# Designing a minibinder against elongation factor P

The target is elongation factor P from an unclassified member of Candidatus Omnitrophota.

Target sequence: MIIATDIRVGHVIQLDGKLSKVVTQEIRGTGKFGKTVHCKMRNLEDGNVIEKSFRAEDKVEDVPVRVIKMQYLYREGEQFVFMNMENYEQYTISSKAVGRHEVFLKENETIEVLFGQGKVLSLNFPKLVELTVTSTAPGVKGQQDTTYKEAELENGLKILVPQFIREGEKIRVHTEDLSYYERVTVRSMS

Starting minibinder: SYDWLERMTPERRRRLIRLLEPRVDEQGRRLKRGVREGAPPAEVEKTLSRFLAAARIAYAAKRLQ

Predicted complex (target, then binder):
Amino acid sequence: MIIATDIRVGHVIQLDGKLSKVVTQEIRGTGKFGKTVHCKMRNLEDGNVIEKSFRAEDKVEDVPVRVIKMQYLYREGEQFVFMNMENYEQYTISSKAVGRHEVFLKENETIEVLFGQGKVLSLNFPKLVELTVTSTAPGVKGQQDTTYKEAELENGLKILVPQFIREGEKIRVHTEDLSYYERVTVRSMS
Amino acid sequence: SYDWLERMTPERRRRLIRLLEPRVDEQGRRLKRGVREGAPPAEVEKTLSRFLAAARIAYAAKRLQ
């Protein structure tokens, strides 16, 4: 149990028998009697984002979790199968819980998972990932800062990017909402 | 316990063996280097544990084939 003002991004909270991971947290109000804690949370069973407000003194049930590395082995039906490379135990997570983030999975690659209650609760991606643009239209002159265009990335993901982005360029993408963050400059190397 | 190995299909066990064999080799090389170069005992013990776990599972999977 923790007090609502101690909630931090990345905490897992149990509400009504369901687990949700805190995506954003904001304390609103002034003075000790008027403060509320506003959270966006991702339900770990279905991947949906919900919003929840707490009074500052409310107690919420937190779930102890840790980030550990596992290797993605294969998909079986609607389950993704992972193995802990320290002890070789296997775990599953549903495709429903993974949702569109499935595009980041590659067999036999190591990935971080959020582990708690003896099971894999969610995948744990870096906040930003680098992906190469494989297809996009030529930029529209005179609109480079005001409109976005569709681009397809190397993993099949389709997102909106600024007009100055060209095919073959590497970009950084926010993993939380699958949105364009910035272009990778050539000076950044291995 | 390796009950999950017995529940795997033969094809998945073969893929697992192919995954683990490079790991066994890598951990074995790290172990030899650590002993030769006098690495801290805790580091050597950790590498040995990883080597043995990978080797035992790979061996068990091969026996089930």
């Amino acid at each position: 149990m923790i007090i609502a003002t101690d909630i931090r991004v990345g905490h897992v909270i149990q509400l009504d028998g369901k687990l949700s991971k805190v995506v954003t947290q904001e304390i609103r109000g002034t003075g000790k009697f008027g403060k509320t804690v506003h959270c966006k949370m991702r339900n770990l069973e279905d991947g949906n984002v919900i919003e929840k407000s707490f009074r500052a003194e409310d107690k919420v049930e937190d779930v102890p979790v840790r980030v550990i590395k596992m290797q993605y082995l294969y998909r079986e039906g609607e389950q993704f199968v992972f193995m802990n490379m320290e002890n070789y135990e296997q775990y599953t997570i549903s495709s429903k819980a993974v949702g569109r983030h499935e595009v980041f999975l590659k067999e036999n690659e190591t990935i971080e998972v959020l582990f708690g209650q003896g099971k894999v609760l969610s995948l744990n991606f870096p906040k930003l990932v680098e992906l190469t643009v494989t297809s996009t239209a030529p930029g529209v002159k005179g609109q480079q800062d005001t409109t976005y265009k569709e681009a397809e990335l190397e993993n099949g993901l389709k997102i909106l990017v600024p007009q100055f982005i060209r095919e073959g360029e590497k970009i950084r993408v926010h993993t939380e909402d699958l949105s364009y963050y910035e272009r990778v400059t050539v000076r950044s190397m291995s | 316990s390796y009950d999950w190995l017995e529940r795997m299909t033969p094809e998945r066990r073969r893929r697992l063996i192919r995954l683990l064999e490079p790991r066994v080799d890598e951990q074995g090389r790290r172990l030899k280097r650590g002993v030769r170069e006098g690495a801290p005992p805790a580091e050597v013990e950790k590498t040995l544990s990883r080597f043995l776990a990978a080797a035992r599972i790979a061996y068990a999977a091969k026996r089930l084939q």

All structures and effects on binding described here come from computational prediction, not from laboratory measurement.

## 1. R23P/A54D

The binder's R23, in helix 2, lies against target M85 and hydrogen-bonds to its backbone and to target Y88. Binder A54, in helix 3, also touches Y88. Mutating both gives a predicted loss, with no reliable placement of the binder. Proline may disrupt the helix, and aspartate may put a charge against the aromatic ring, but their effects cannot be separated.

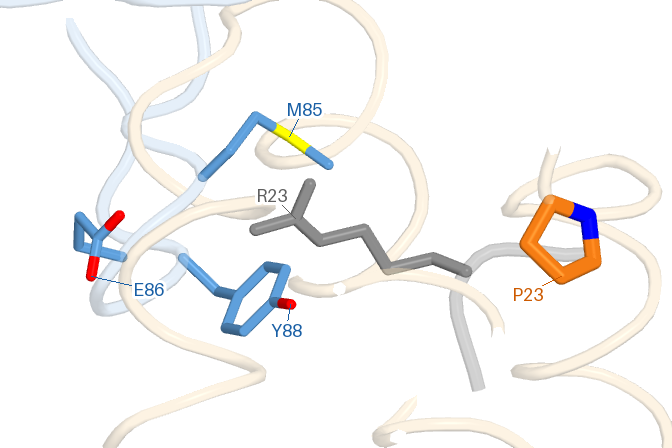
R23P overlaid on the parent pose near target M85, E86 and Y88, with the old side chain gray, the new one orange and target residues blue. Dashes in these pictures mark polar contacts in a single prediction; some don't hold up in repeat predictions, and the text doesn't count them.

## 2. R15P

Binder R15, in helix 2, forms a salt bridge with target E107. The proline mutant comes out behind in the prediction, and its position on the target is uncertain. Besides removing the charge, proline lacks the backbone NH that a helix needs, so it probably distorts this one.

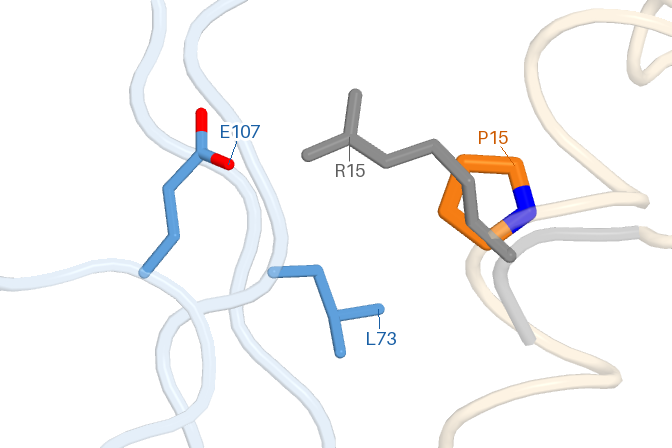
R15P with target L73 and E107.

## 3. R14E

The neighboring binder residue, R14, has no lasting contact with the target. Reversing its charge leaves the prediction essentially unchanged, and the parent sequence stays. Glutamate finds no partner either, which likely explains the tolerance.

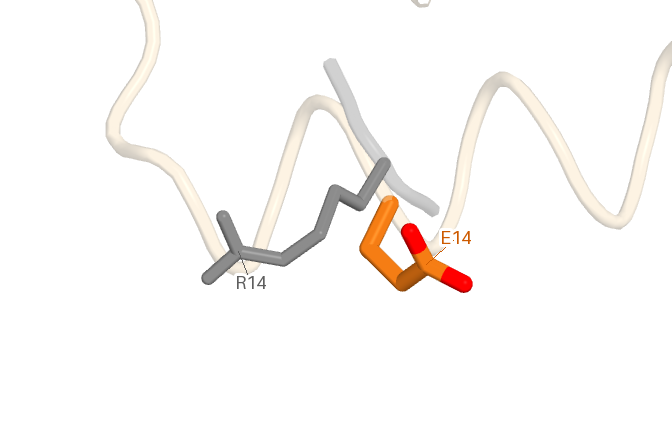
R14E, with no target residue close enough to draw.

## 4. P22G

Binder P22 lies within helix 2 and makes no regular target contact. Glycine brings a predicted gain, and P22G enters the parent sequence. It does not engage the target either, but binder L19 moves from target Q71 to M83, and binder A53 meets target N87. Removing proline may let the helix settle differently. The R15 salt bridge to target E107 disappears, so it seems dispensable.

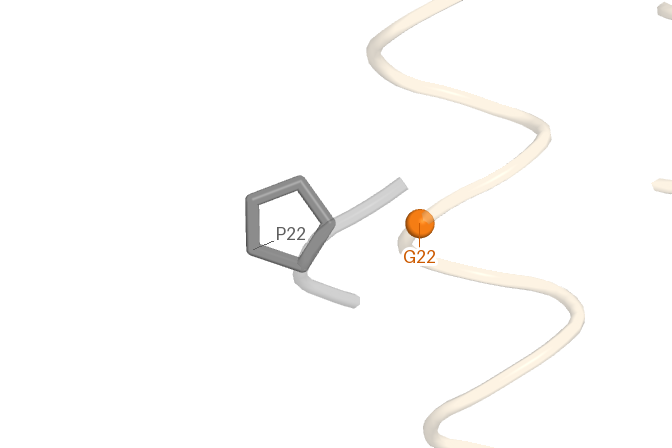
P22G, with no target residue within drawing range.

## 5. R23M

Binder R23 now rests against both target M85 and Y88, with hydrogen bonds to the backbone of the first and to the second. The result for methionine is a predicted loss. It keeps only the nonpolar contact with Y88, suggesting that a long side chain is not enough without a hydrogen-bonding tip.

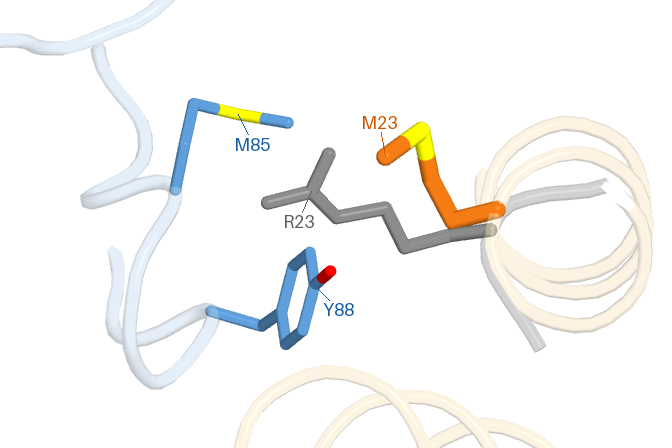
R23M beside target M85 and Y88.

## 6. L16K/L19N

Binder L16 and L19, about a turn apart on helix 2, both touch target M83. The double mutant comes out far behind in the prediction and has no dependable binding orientation. Polar groups probably suit the greasy methionine poorly, although this mutant alone cannot show which mutation is responsible.

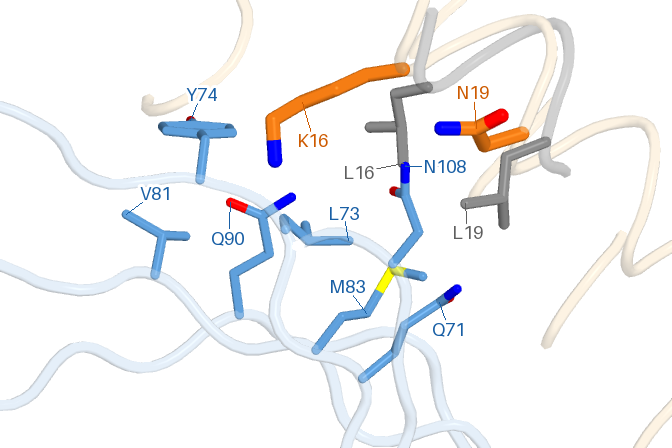
L16K/L19N overlaid on the parent pose, with target residues including Q71, L73, M83 and Q90.

## 7. L16K

Here only binder L16 gives up its contact with target M83. A large predicted loss follows, again without a well-defined complex. Lysine is thus sufficient to do the damage, probably because its charge would be buried against a nonpolar surface. The separate effect of L19N remains unknown.

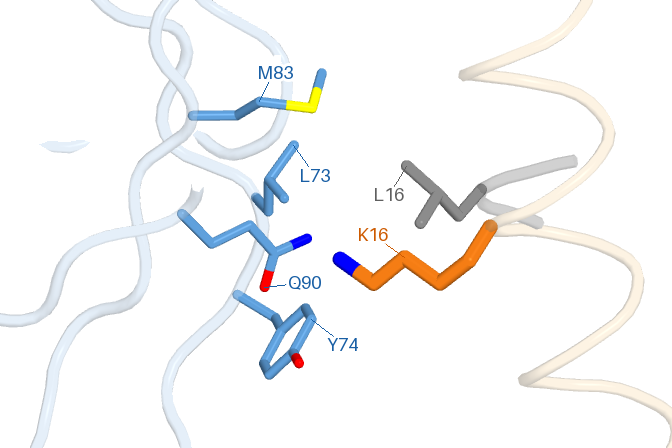
L16K overlaid on the parent pose, with target L73, Y74, M83 and Q90.

## 8. R12F

Binder R12, in helix 2, leans on target Y74, hydrogen-bonds to the R75 backbone and forms a salt bridge with E76. Phenylalanine comes out about level in the prediction and is not kept. The binder shifts, bringing F12 to target Y72 and its own W4, in helix 1, to target L73, Y74 and M83. Binder L19, L20 and R23 each lose a contact, so the gains and losses may cancel.

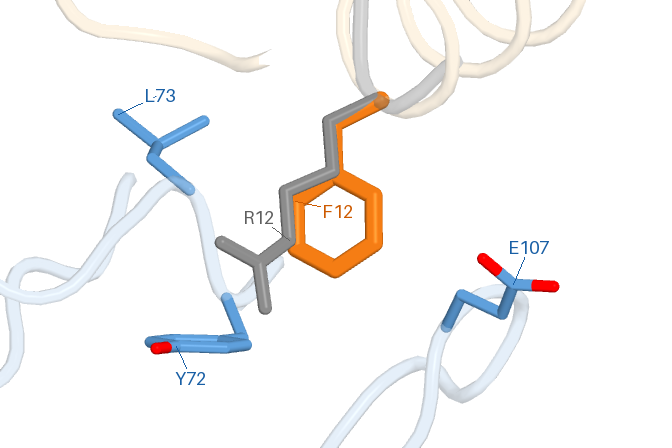
R12F near target Y72, L73 and E107, with the parent binder overlaid on the new pose.

## 9. Y2R

Binder Y2, in the N-terminal loop, only grazes target E89. Arginine makes no appreciable difference to the prediction, and tyrosine stays. R2 does form a salt bridge with E89, but an ion pair at a chain end, probably exposed to water, may be worth little.

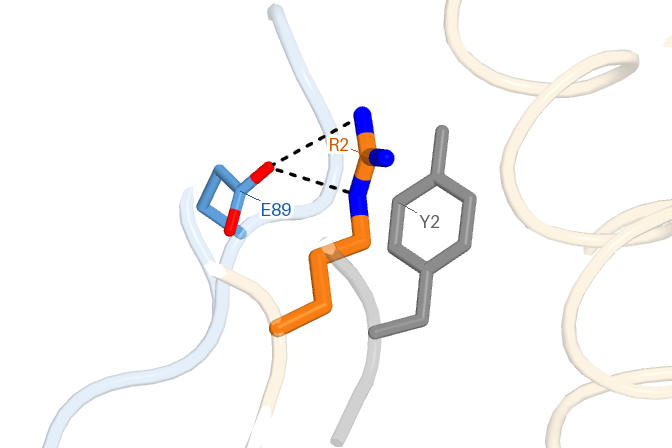
Y2R next to target E89.

## 10. L52I

Binder L52, in helix 3, has no persistent partner on the target. The isoleucine mutant comes out ahead in the prediction and becomes the parent sequence. I52 also stays off the target, and binder A53 loses touch with target N87. These contacts do not explain the gain.

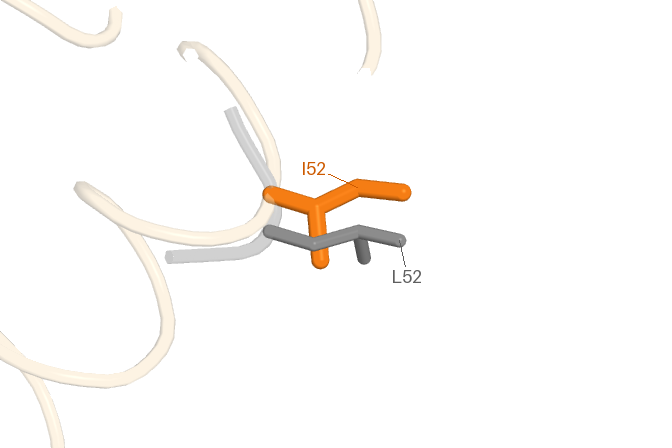
L52I, with no target residue near enough to show.

## 11. L16Y/R23Y

Binder L16 touches target M83, while binder R23 contacts and hydrogen-bonds to target M85 and Y88. Two tyrosines in their place yield a predicted gain, and both are carried forward.

Y16 keeps M83, reaches target Q90 and hydrogen-bonds to the Y88 backbone. Y23 spreads over target M83, M85 and Y88 and hydrogen-bonds to Q71. Several contacts elsewhere also change. Tyrosine plausibly suits both sites because its ring covers nonpolar surface while its hydroxyl finds a polar partner, but neither mutation can be credited alone.

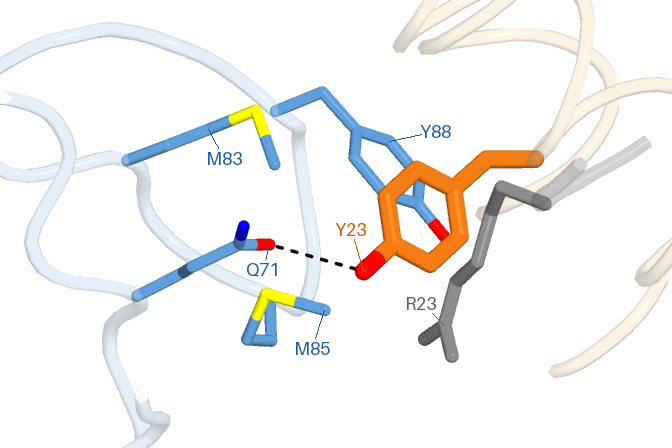
The R23Y mutation with target Q71, M83, M85 and Y88.

## 12. L19M

Binder L19 sits against target M83, between the two tyrosines on helix 2. Despite similar hydrophobicity, methionine produces a large predicted loss, and no trustworthy pose emerges. The site may depend on leucine's compact, branched shape, though there are no modelled contacts to confirm this.

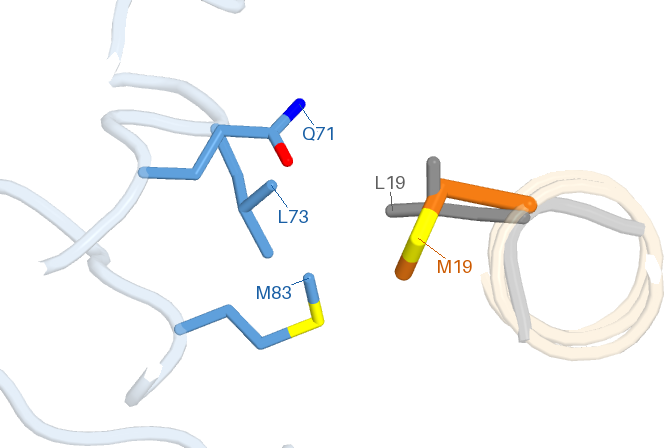
L19M overlaid on the parent pose, with target Q71, L73 and M83.

## 13. A54L

Binder A54 presents a methyl group to target Y88. With leucine there, the mutant falls far behind in the prediction. L54 still touches Y88, but nonpolar contacts between binder and target are lost: Y16 with M83, L20 with Y88 and R50 with E86. The extra bulk probably wedges the surfaces apart.

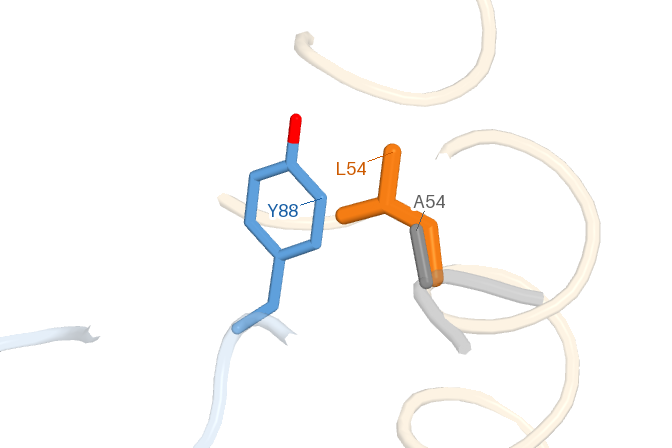
A54L against target Y88.

## 14. Y23I

Binder Y23 covers target M83, M85 and Y88 and hydrogen-bonds to Q71. The predicted loss with isoleucine is large. Only Y88 remains within its reach, and binder R50 no longer lies against target E86. As with R23M, the position seems to need both reach and a polar tip, which arginine and tyrosine each supply.

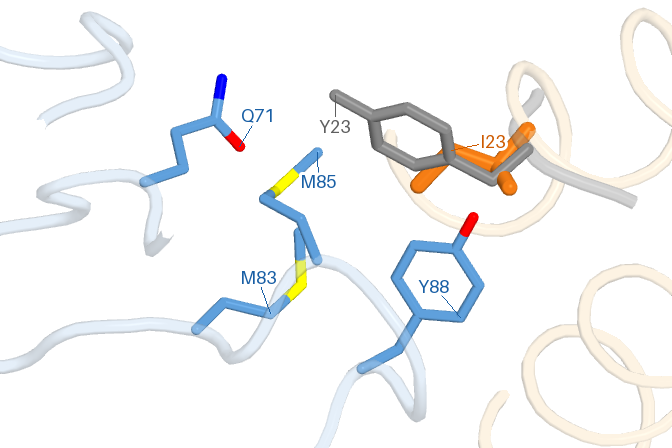
Y23I with target Q71, M83, M85 and Y88.

## 15. Y16V

Binder Y16 contacts target M83 and Q90 and hydrogen-bonds to the Y88 backbone. Valine comes out far behind in the prediction. The binder slides, V16 meets target L73 instead, and binder Y23 loses its bond to target Q71. Regaining the salt bridge from binder R15 to target E107 does not compensate. Valine is probably too short to fill the space that leucine or tyrosine occupies.

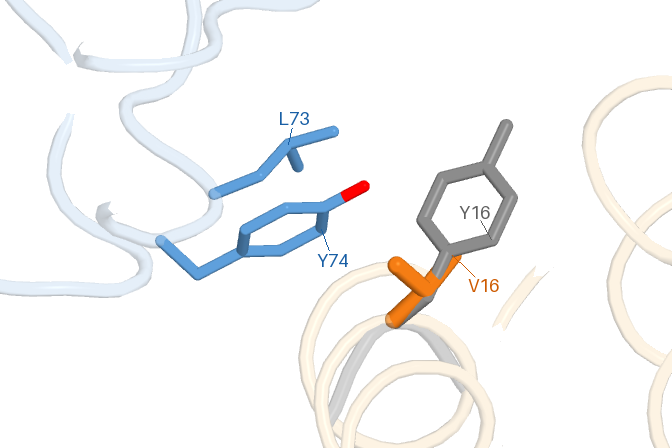
Y16V near target L73 and Y74, with the parent binder overlaid on the new pose.

## 16. Q27N

Binder Q27, in helix 2, just brushes target Y88. Shortening it to asparagine gives a predicted gain, and the mutation is kept. N27 hydrogen-bonds to Y88, probably because the shorter side chain holds its amide at a better distance.

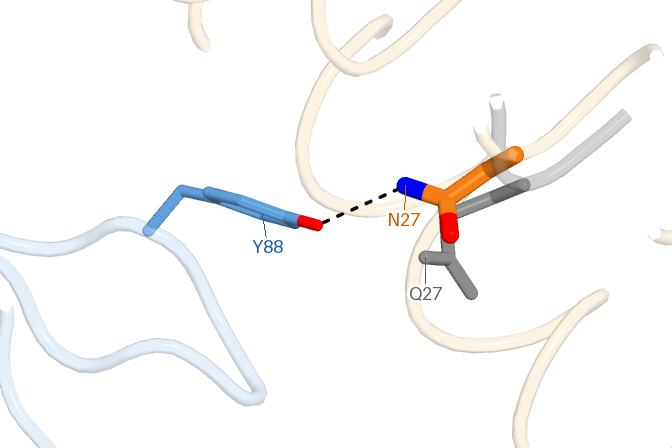
Q27N beside target Y88.

## What the target wants from a binder

The best design carries L16Y/P22G/R23Y/Q27N/L52I. It comes out far ahead of the starting sequence in the prediction, with a confidently modelled interface.

Final sequence: SYDWLERMTPERRRRYIRLLEGYVDENGRRLKRGVREGAPPAEVEKTLSRFIAAARIAYAAKRLQ

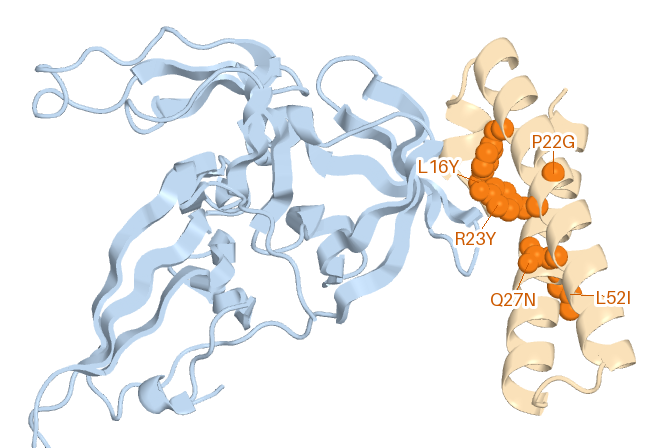
The final complex, with the target pale blue, the binder pale orange and side chains that differ from the start as orange spheres.

The predictions favor a binder that surrounds target Y88 and covers the nearby M83 and M85. On binder helix 2, position 16 calls for a large, uncharged side chain, position 19 for leucine, and position 23 for a long side chain that can hydrogen-bond. Tyrosines at 16 and 23 work well together, and asparagine at 27 adds a hydrogen bond to target Y88. Binder L20, A54 and I57 also contact that residue, and position 54 appears to need a small side chain.

Around this core, binder W4 meets target E89 and Q90, while binder R12 and R50 form salt bridges with target E76 and E86. Changing peripheral charges at binder positions 2, 12 and 14 has little predicted effect. Away from direct contact, the predictions prefer glycine to proline at 22 and isoleucine to leucine at 52.

They disfavor proline in helix 2, lysine or valine at 16, methionine at 19, purely nonpolar side chains at 23 and added bulk at 54.